# Reading the interface of a minibinder against pyridoxamine 5'-phosphate oxidase

Target, pyridoxamine 5'-phosphate oxidase from Halobacteria (possibly one domain of it): MTVDPEVERLLTSEPVMAHLATCSDGRPHVAPVWYDYADGVVEILTTGRKLANIRENPLVALSVQKDEGGQAEWMVSLLGTAEVVEDEEATRAAESRINPKYGAPPDAWTGNTLVRVEVGSASSRTY

Starting minibinder, 64 residues: SREFAERALERFIEEVVEEMRAAGFSDEEIEAAVRQIREEVEKHGLSTYRELRILTQAILFNRL

In silico complex, binder last:
Amino acid sequence: MTVDPEVERLLTSEPVMAHLATCSDGRPHVAPVWYDYADGVVEILTTGRKLANIRENPLVALSVQKDEGGQAEWMVSLLGTAEVVEDEEATRAAESRINPKYGAPPDAWTGNTLVRVEVGSASSRTY
Amino acid sequence: SREFAERALERFIEEVVEEMRAAGFSDEEIEAAVRQIREEVEKHGLSTYRELRILTQAILFNRL
């Protein structure tokens, strides 16, 4: 599925944090993440509850919003299906794209697992 | 300065500890996160307020 060009533009415009929603056994979890977006796929480096939930239930949601003082400038909301990528080379490559985007060294820390979210539906709004 | 950055790092670590406790993490998990933060600071020679804030926050968020 292709996303609206406006969604793609917003998702690639600046290093805004995303909030990832995951769920296992009906228990939701939301946490902030760094991400990279290209060609209908969101890449995330994670561990912890997010990763455990994704391994049990690949259905996820993501919210990306630029705001200041509670006033949104734009937002993107998407639903997608997550895949855990068990590939160390792909993980290092994703780290080298994501970490510098947010101001960190490309090899800043270890223990990350790469997750690729294939976007199923997405919407955006600019205020 | 080095003194300012060291104080900032300790404050950021305290925030990580507080957040992880509130989220129900064990002492062992919290100690592992703090150890990782200190190791990465040393490995990459991080010394500025911004670098220390970025790293400590990212490690916390990755573990949440």

The target site offered nonpolar surface at M17, P32 and W34, hydrogen-bonding groups along T47 to K50, and a loop from G103 to N112 carrying the acidic D107 and aromatic W109. The binder's helix 2 lay against that loop, while helix 3 reached across the site. All structures and outcomes here were computed, and none was measured.

## 1. R2->P, T56->A, R63->W

This mutant came out behind the starting design in the prediction. Binder R2 and T56 had no steady target contacts, and R63, at the end of helix 3, only grazed target T47, G48 and R49. The mutant could not be placed reliably on the target, a result those sparse contacts did not explain.

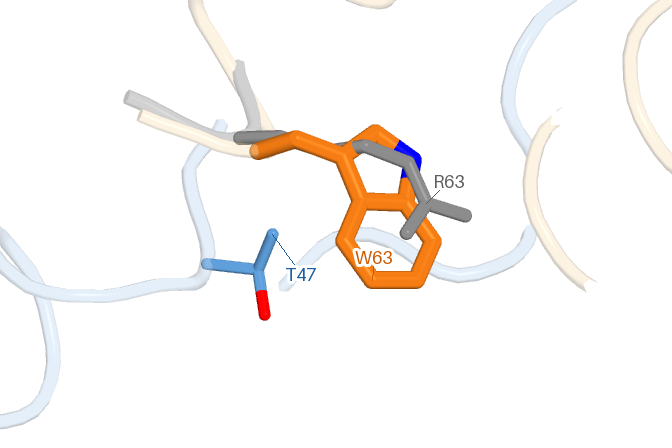
Binder R63->W beside target T47, with the old side chain gray, the new one orange and the target blue. Only one of the repeated predictions is pictured each time, with dashes for its possible hydrogen bonds; the text follows the consensus of the predictions, so the two can differ.

## 2. E18->A, Y49->R, I59->T, R63->W

Together, these changes underperformed the starting design in silico. Binder E18 and Y49 lay outside the interface, whereas I59, in helix 3, rested against target W109. Threonine offers that ring less nonpolar surface, but with no trustworthy pose, the setback could not be assigned to any single change.

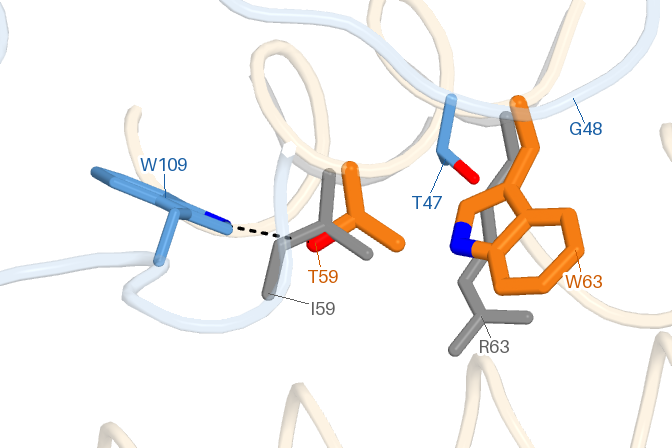
Binder R63->W and I59->T with target T47, G48 and W109.

## 3. L55->A, F61->I, L64->W

The prediction put this mutant behind the starting design. In helix 3, binder L55 had contacted target W109, and F61 had covered target M17 and P32. The binder's terminal L64 made only glancing contacts. Shrinking two packing side chains may have removed support that a larger terminal residue could not replace, although the new pose was too uncertain to tell.

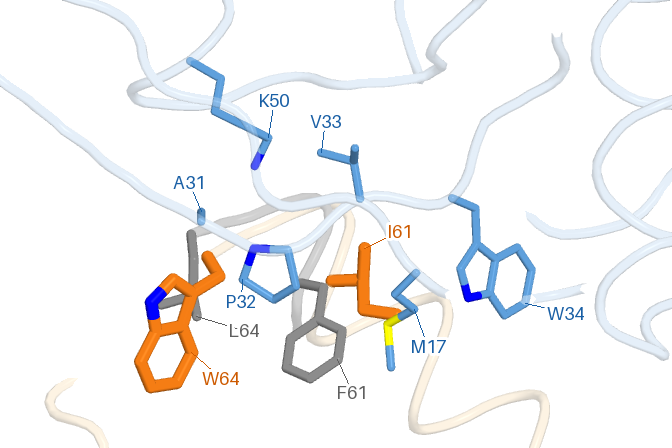
Binder F61->I and L64->W with target M17, P32, W34 and K50.

## 4. Q36->N, E40->D, A58->M

This combination underperformed in silico, leaving the starting design as the parent sequence. In helix 2, binder Q36 had hydrogen-bonded to the backbone of target T110, and binder E40 had leaned on target W109. Both changes kept the functional group but shortened its reach. Binder A58 sat against target W34 and W109, where methionine might have been awkward to accommodate. No dependable pose emerged to check either idea.

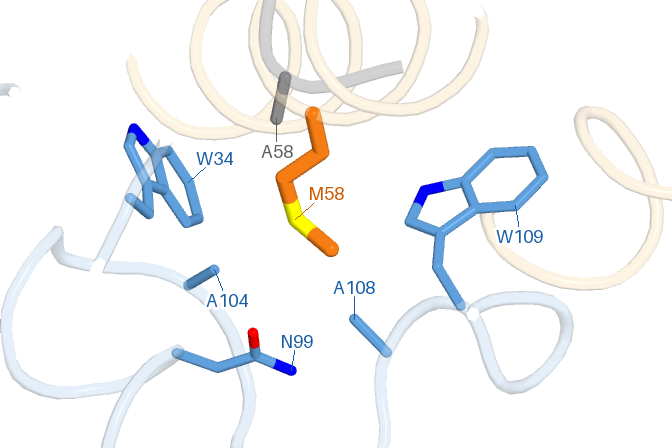
Binder A58->M among target W34, N99, A104, A108 and W109.

## 5. Q36->D, I59->T, R63->W

This mutant came out ahead in the prediction and became the parent sequence. Binder D36 gave up the bond to target T110, but binder T59 replaced packing against target W109 with a hydrogen bond. Binder W63 lay against target T47 and formed a backbone-to-backbone bond with target R49.

Helix 2 also changed its contacts. Binder E40 bonded to the backbone of target W109, and binder K43 gained a salt bridge and hydrogen bond with target D107, while binder H44 lost its bonds to the target backbone. I59->T and R63->W had both appeared in mutant 2, so a losing combination need not rule out its members.

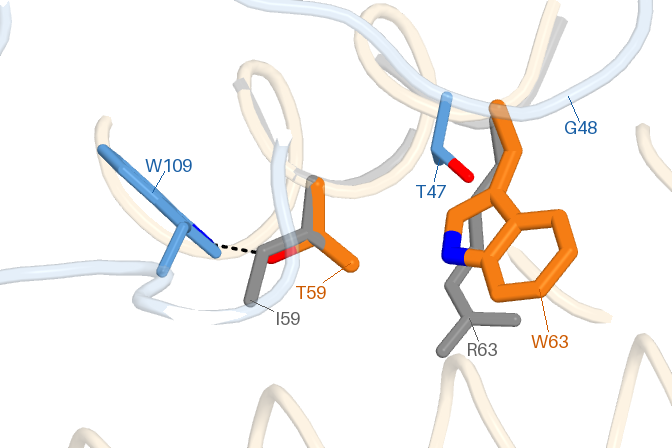
Binder R63->W and I59->T beside target T47, G48 and W109.

## 6. S1->G, L55->I, F61->Y

These changes outperformed the parent sequence in silico and were carried forward. Binder position 1 stayed clear of the target, and I55 met target W109 as leucine had. Binder Y61 preserved phenylalanine's packing against target M17 and P32 and its backbone bond to target K50. Both interface changes were conservative, and the unchanged contacts left the gain unexplained.

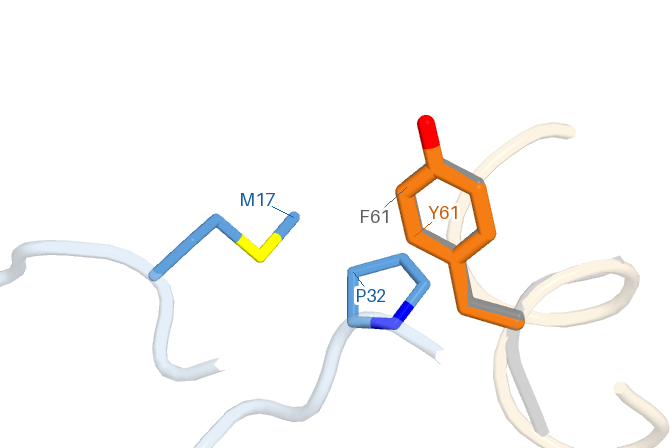
Binder F61->Y beside target M17 and P32.

## 7. H44->Y, I55->M, W63->M, L64->Q

This mutant fell far behind in the prediction and was dropped. Binder H44 had touched target P105 and hydrogen-bonded to target D107. Binder I55 had contacted target W109, and binder W63 had covered target T47 and G48, while the backbone of binder L64 bonded to target H29. Disturbing so many contact points at once plausibly explained why no reliable complex was found.

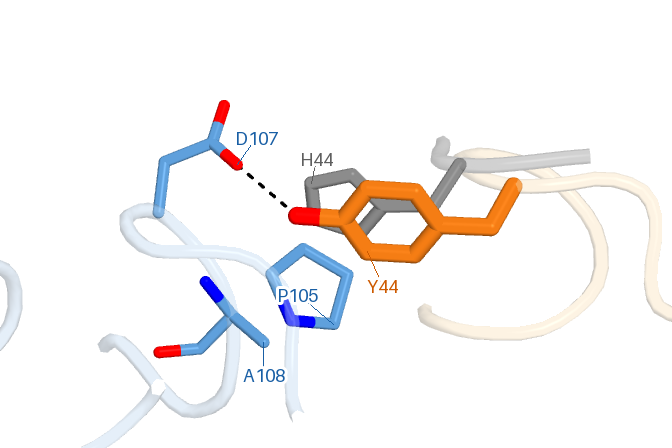
Binder H44->Y with target P105, D107 and A108.

## 8. G24->Y, H44->F, I55->W

In silico, this set underperformed the parent sequence. Binder loop position 24 lost its backbone bond to target R49. Binder F44 lay against target P105, D107 and A108, but its ring lacked histidine's hydrogen-bonding nitrogens. Binder W55 reached target P105 as well as W109, yet binder I54 and A58 both lost their packing with target W34, and I54 also left target G103. The added bulk may have shifted helix 3.

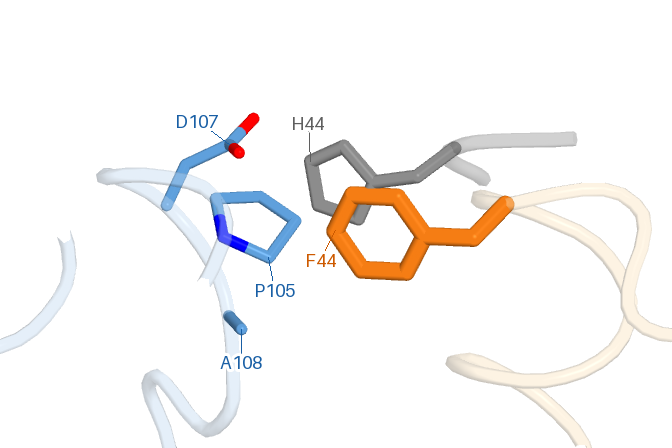
Binder H44->F beside target P105, D107 and A108.

## 9. F12->L, E15->A, A58->G

The mutant came out ahead in the prediction, and all three changes were kept. Binder positions 12 and 15, in helix 1, had no steady target contact before or after. Without alanine's methyl group, binder G58 only brushed target W34 and W109. Meanwhile, binder Y61 gained packing with target W34, binder I54 exchanged target W34 for A104, and binder H44 settled against target D107. Glycine usually costs helix stability, but here it may have let its neighbors fit better. The helix 1 changes could also have contributed.

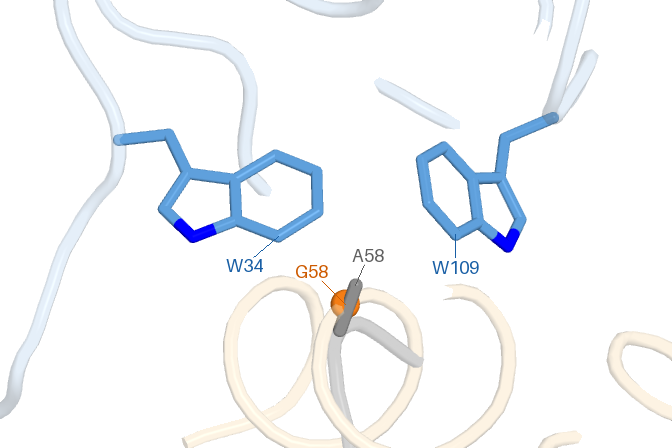
Binder A58->G beside target W34 and W109.

## 10. I54->T, I55->R, G58->A, L64->Y

This mutant underperformed by a wide margin in silico. Binder I54 had rested on target G103 and A104, and binder I55 on target W109. Making one polar and the other charged probably undermined that nonpolar face, and no credible pose remained. Alanine at binder position 58 had supported a pose earlier, so it was a less likely cause. The effect of the terminal tyrosine could not be separated.

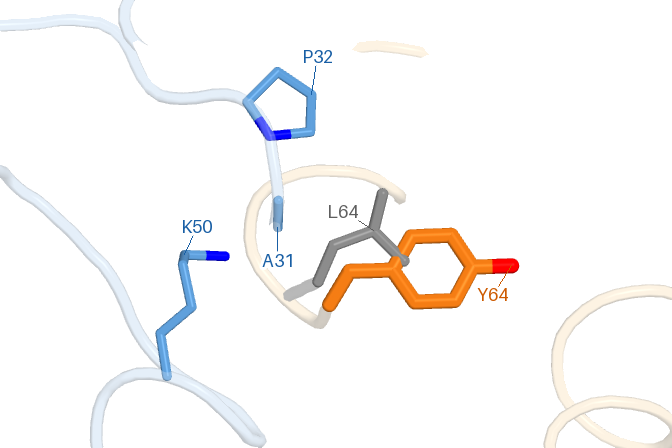
Binder L64->Y with target A31, P32 and K50.

## 11. E40->A, I55->T, G58->S

The prediction placed this combination far behind the parent sequence. All three binder positions had bordered target W109: E40 packed against it and bonded to its backbone, I55 supplied nonpolar contact, and G58 grazed it. The mutant's placement was uncertain, but trimming positions 40 and 55 likely stripped away much of the cradle around that tryptophan.

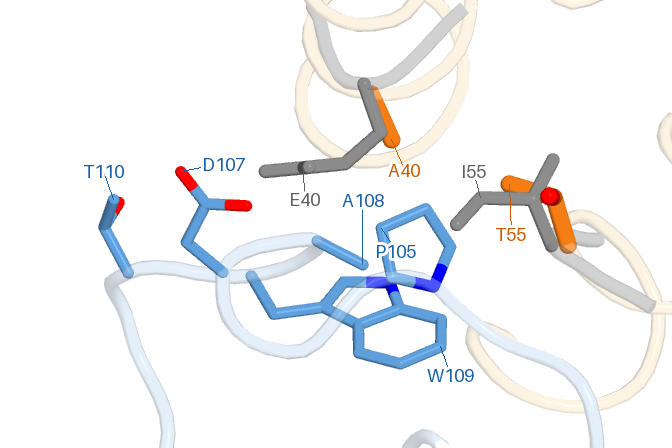
Binder E40->A and I55->T with target P105, D107, A108, W109 and T110.

## 12. R2->P, A8->I, F25->S, D27->E

This mutant outperformed the parent sequence in silico and replaced it. Of the old binder residues, only F25, in a loop, had steadily contacted the target, at R49, and serine lost that contact. Binder W63 also lost its backbone bond to target R49, while the backbone of binder L64 gained one to target K50. These exchanges did not clearly explain the gain, which may have arisen within the binder's own fold.

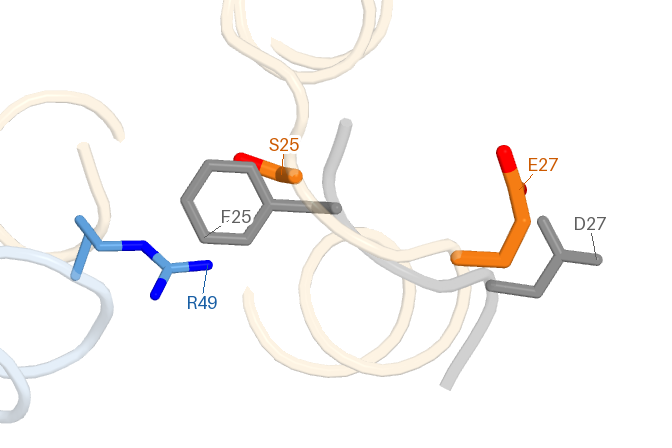
Binder F25->S and D27->E with target R49.

## 13. E29->D, N62->E, W63->Y

These changes came out far behind in the prediction. Binder position 29 still only skimmed target G48. Binder E62 kept asparagine's bonds to target T46, T47 and N112 and added packing with target W109, but lost the backbone bond to target K50. The smaller ring of binder Y63 covered target T47 but no longer G48. Binder K43 lost its salt bridge with target D107, and binder L64 left target P32. A longer, charged residue at 62 may have unsettled the helix end, though its effect was not isolated.

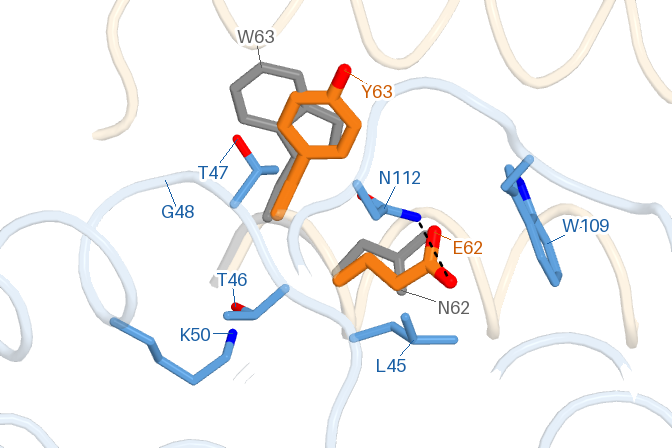
Binder N62->E and W63->Y with target T46, T47, G48, K50, W109 and N112.

## 14. D36->E, I54->N, N62->Y

The mutant greatly underperformed the parent sequence in silico. Binder position 36 remained marginal to the interface. Binder N54 gained a bond to the backbone of target G103 but lost packing with target A104. Binder Y62 pressed against target L45, T46, T47 and N112 and bonded to the backbones of target G111 and N112. However, binder W63 lost target G48, and binder L64 lost target P32. The new contacts may not have repaid those losses, since polar groups must shed water before bonding across an interface.

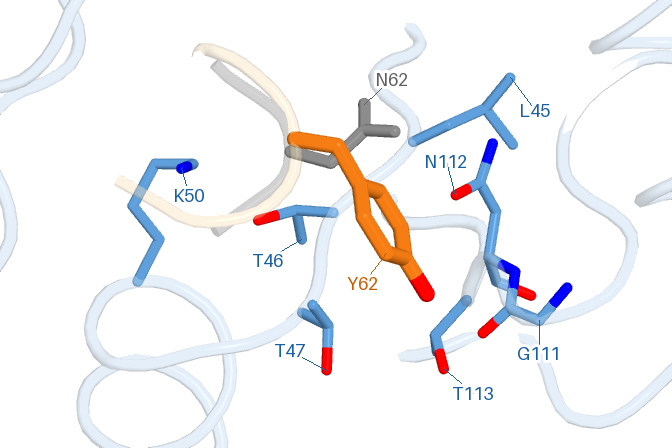
Binder N62->Y among target L45, T46, T47, K50, G111 and N112.

## 15. T59->I, Y61->E, N62->T, L64->H

This set finished far behind in the prediction. Isoleucine removed the hydroxyl from binder position 59, which had hydrogen-bonded to target W109. Glutamate put a charge where binder Y61 had covered target M17, P32 and W34. Binder N62 and L64, partners of target N112 and P32 respectively, were also replaced. Losing the aromatic ring was a plausible cause, but the mutant gave no convincing pose to support that inference.

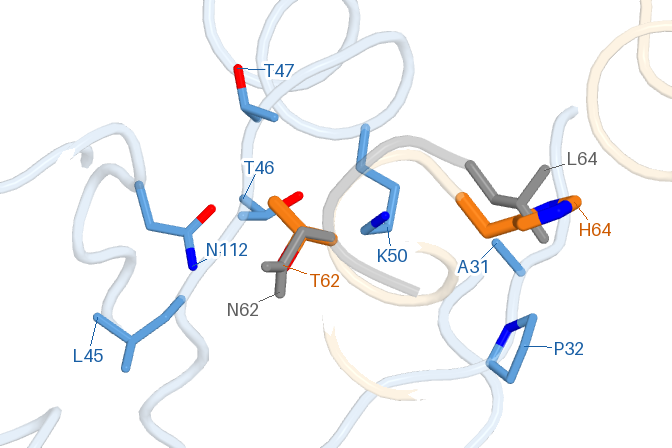
Binder N62->T and L64->H, with the mutant laid onto the parent sequence's pose, beside target P32, T46, T47, K50 and N112.

## 16. G58->Q, Y61->F, N62->S

This mutant underperformed in silico, and the parent sequence was retained. Binder Q58 contacted target W34 and W109 and hydrogen-bonded to the former, while binder F61 kept target M17 and P32 but lost W34. Binder S62 preserved asparagine's hydrogen-bond partners without its packing against target N112. Binder I54 moved from target G103 and A104 to W34, and binder L64 left target P32. This partly reversed the rearrangement in mutant 9, suggesting that a side chain at 58 competed with Y61 for target W34.

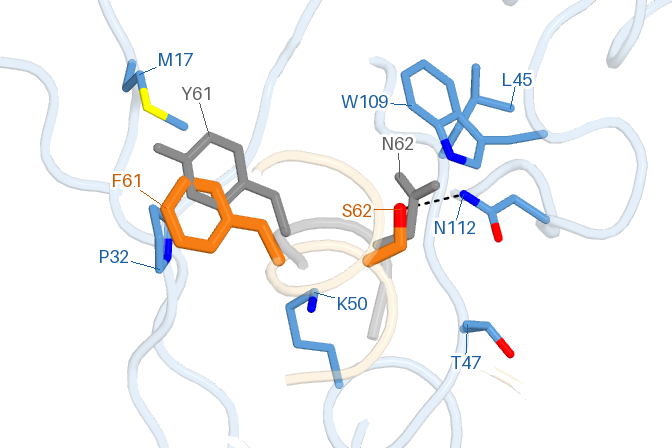
Binder N62->S and Y61->F with target M17, P32, T47, K50 and N112.

## The best design and what the target wants

Mutant 12 was the overall best, carrying the changes from mutants 5, 6 and 9 along with its own. It came out far ahead of the starting design in the prediction, with a confidently modelled interface.

Final sequence: GPEFAERILERLIEAVVEEMRAAGSSEEEIEAAVRDIREEVEKHGLSTYRELRIITQGTLYNWL

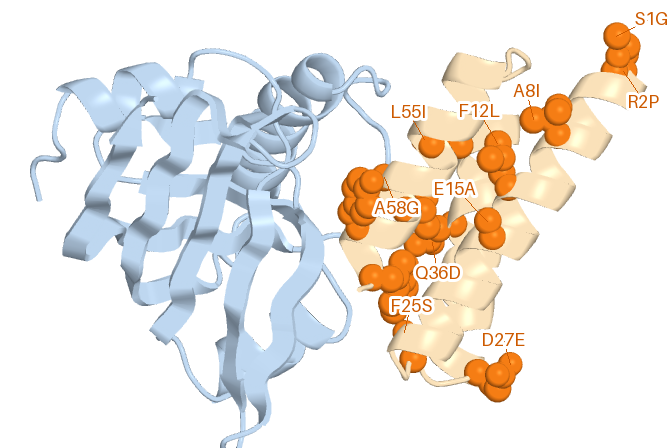
The whole final complex, with the target pale blue, the binder pale orange and side chains that differ from the start as orange spheres.

The predictions favored surrounding target W109 with mixed chemistry from the binder: glutamate at 40, a branched nonpolar residue at 55 and a hydrogen-bonding threonine at 59. Binder K43 and H44 supplied charge and hydrogen bonds for target D107, and binder I54 covered target G103 and A104. A tiny residue at binder position 58, paired with tyrosine at 61, suited target M17, P32 and W34. At the binder's end, the preferred arrangement had N62 bonding to target T46, T47, K50 and N112, W63 lying over target T47 and G48, and L64 against target P32.

The predictions disfavored combinations that put polar residues at binder positions 54 or 55, shortened 40, enlarged 58, removed the ring at 61, or replaced H44, N62 or L64. Because every mutant carried several changes, these preferences remain inferences. Overall, they favored preserving the fit along the whole of helix 3 over adding contacts at one position at its neighbors' expense.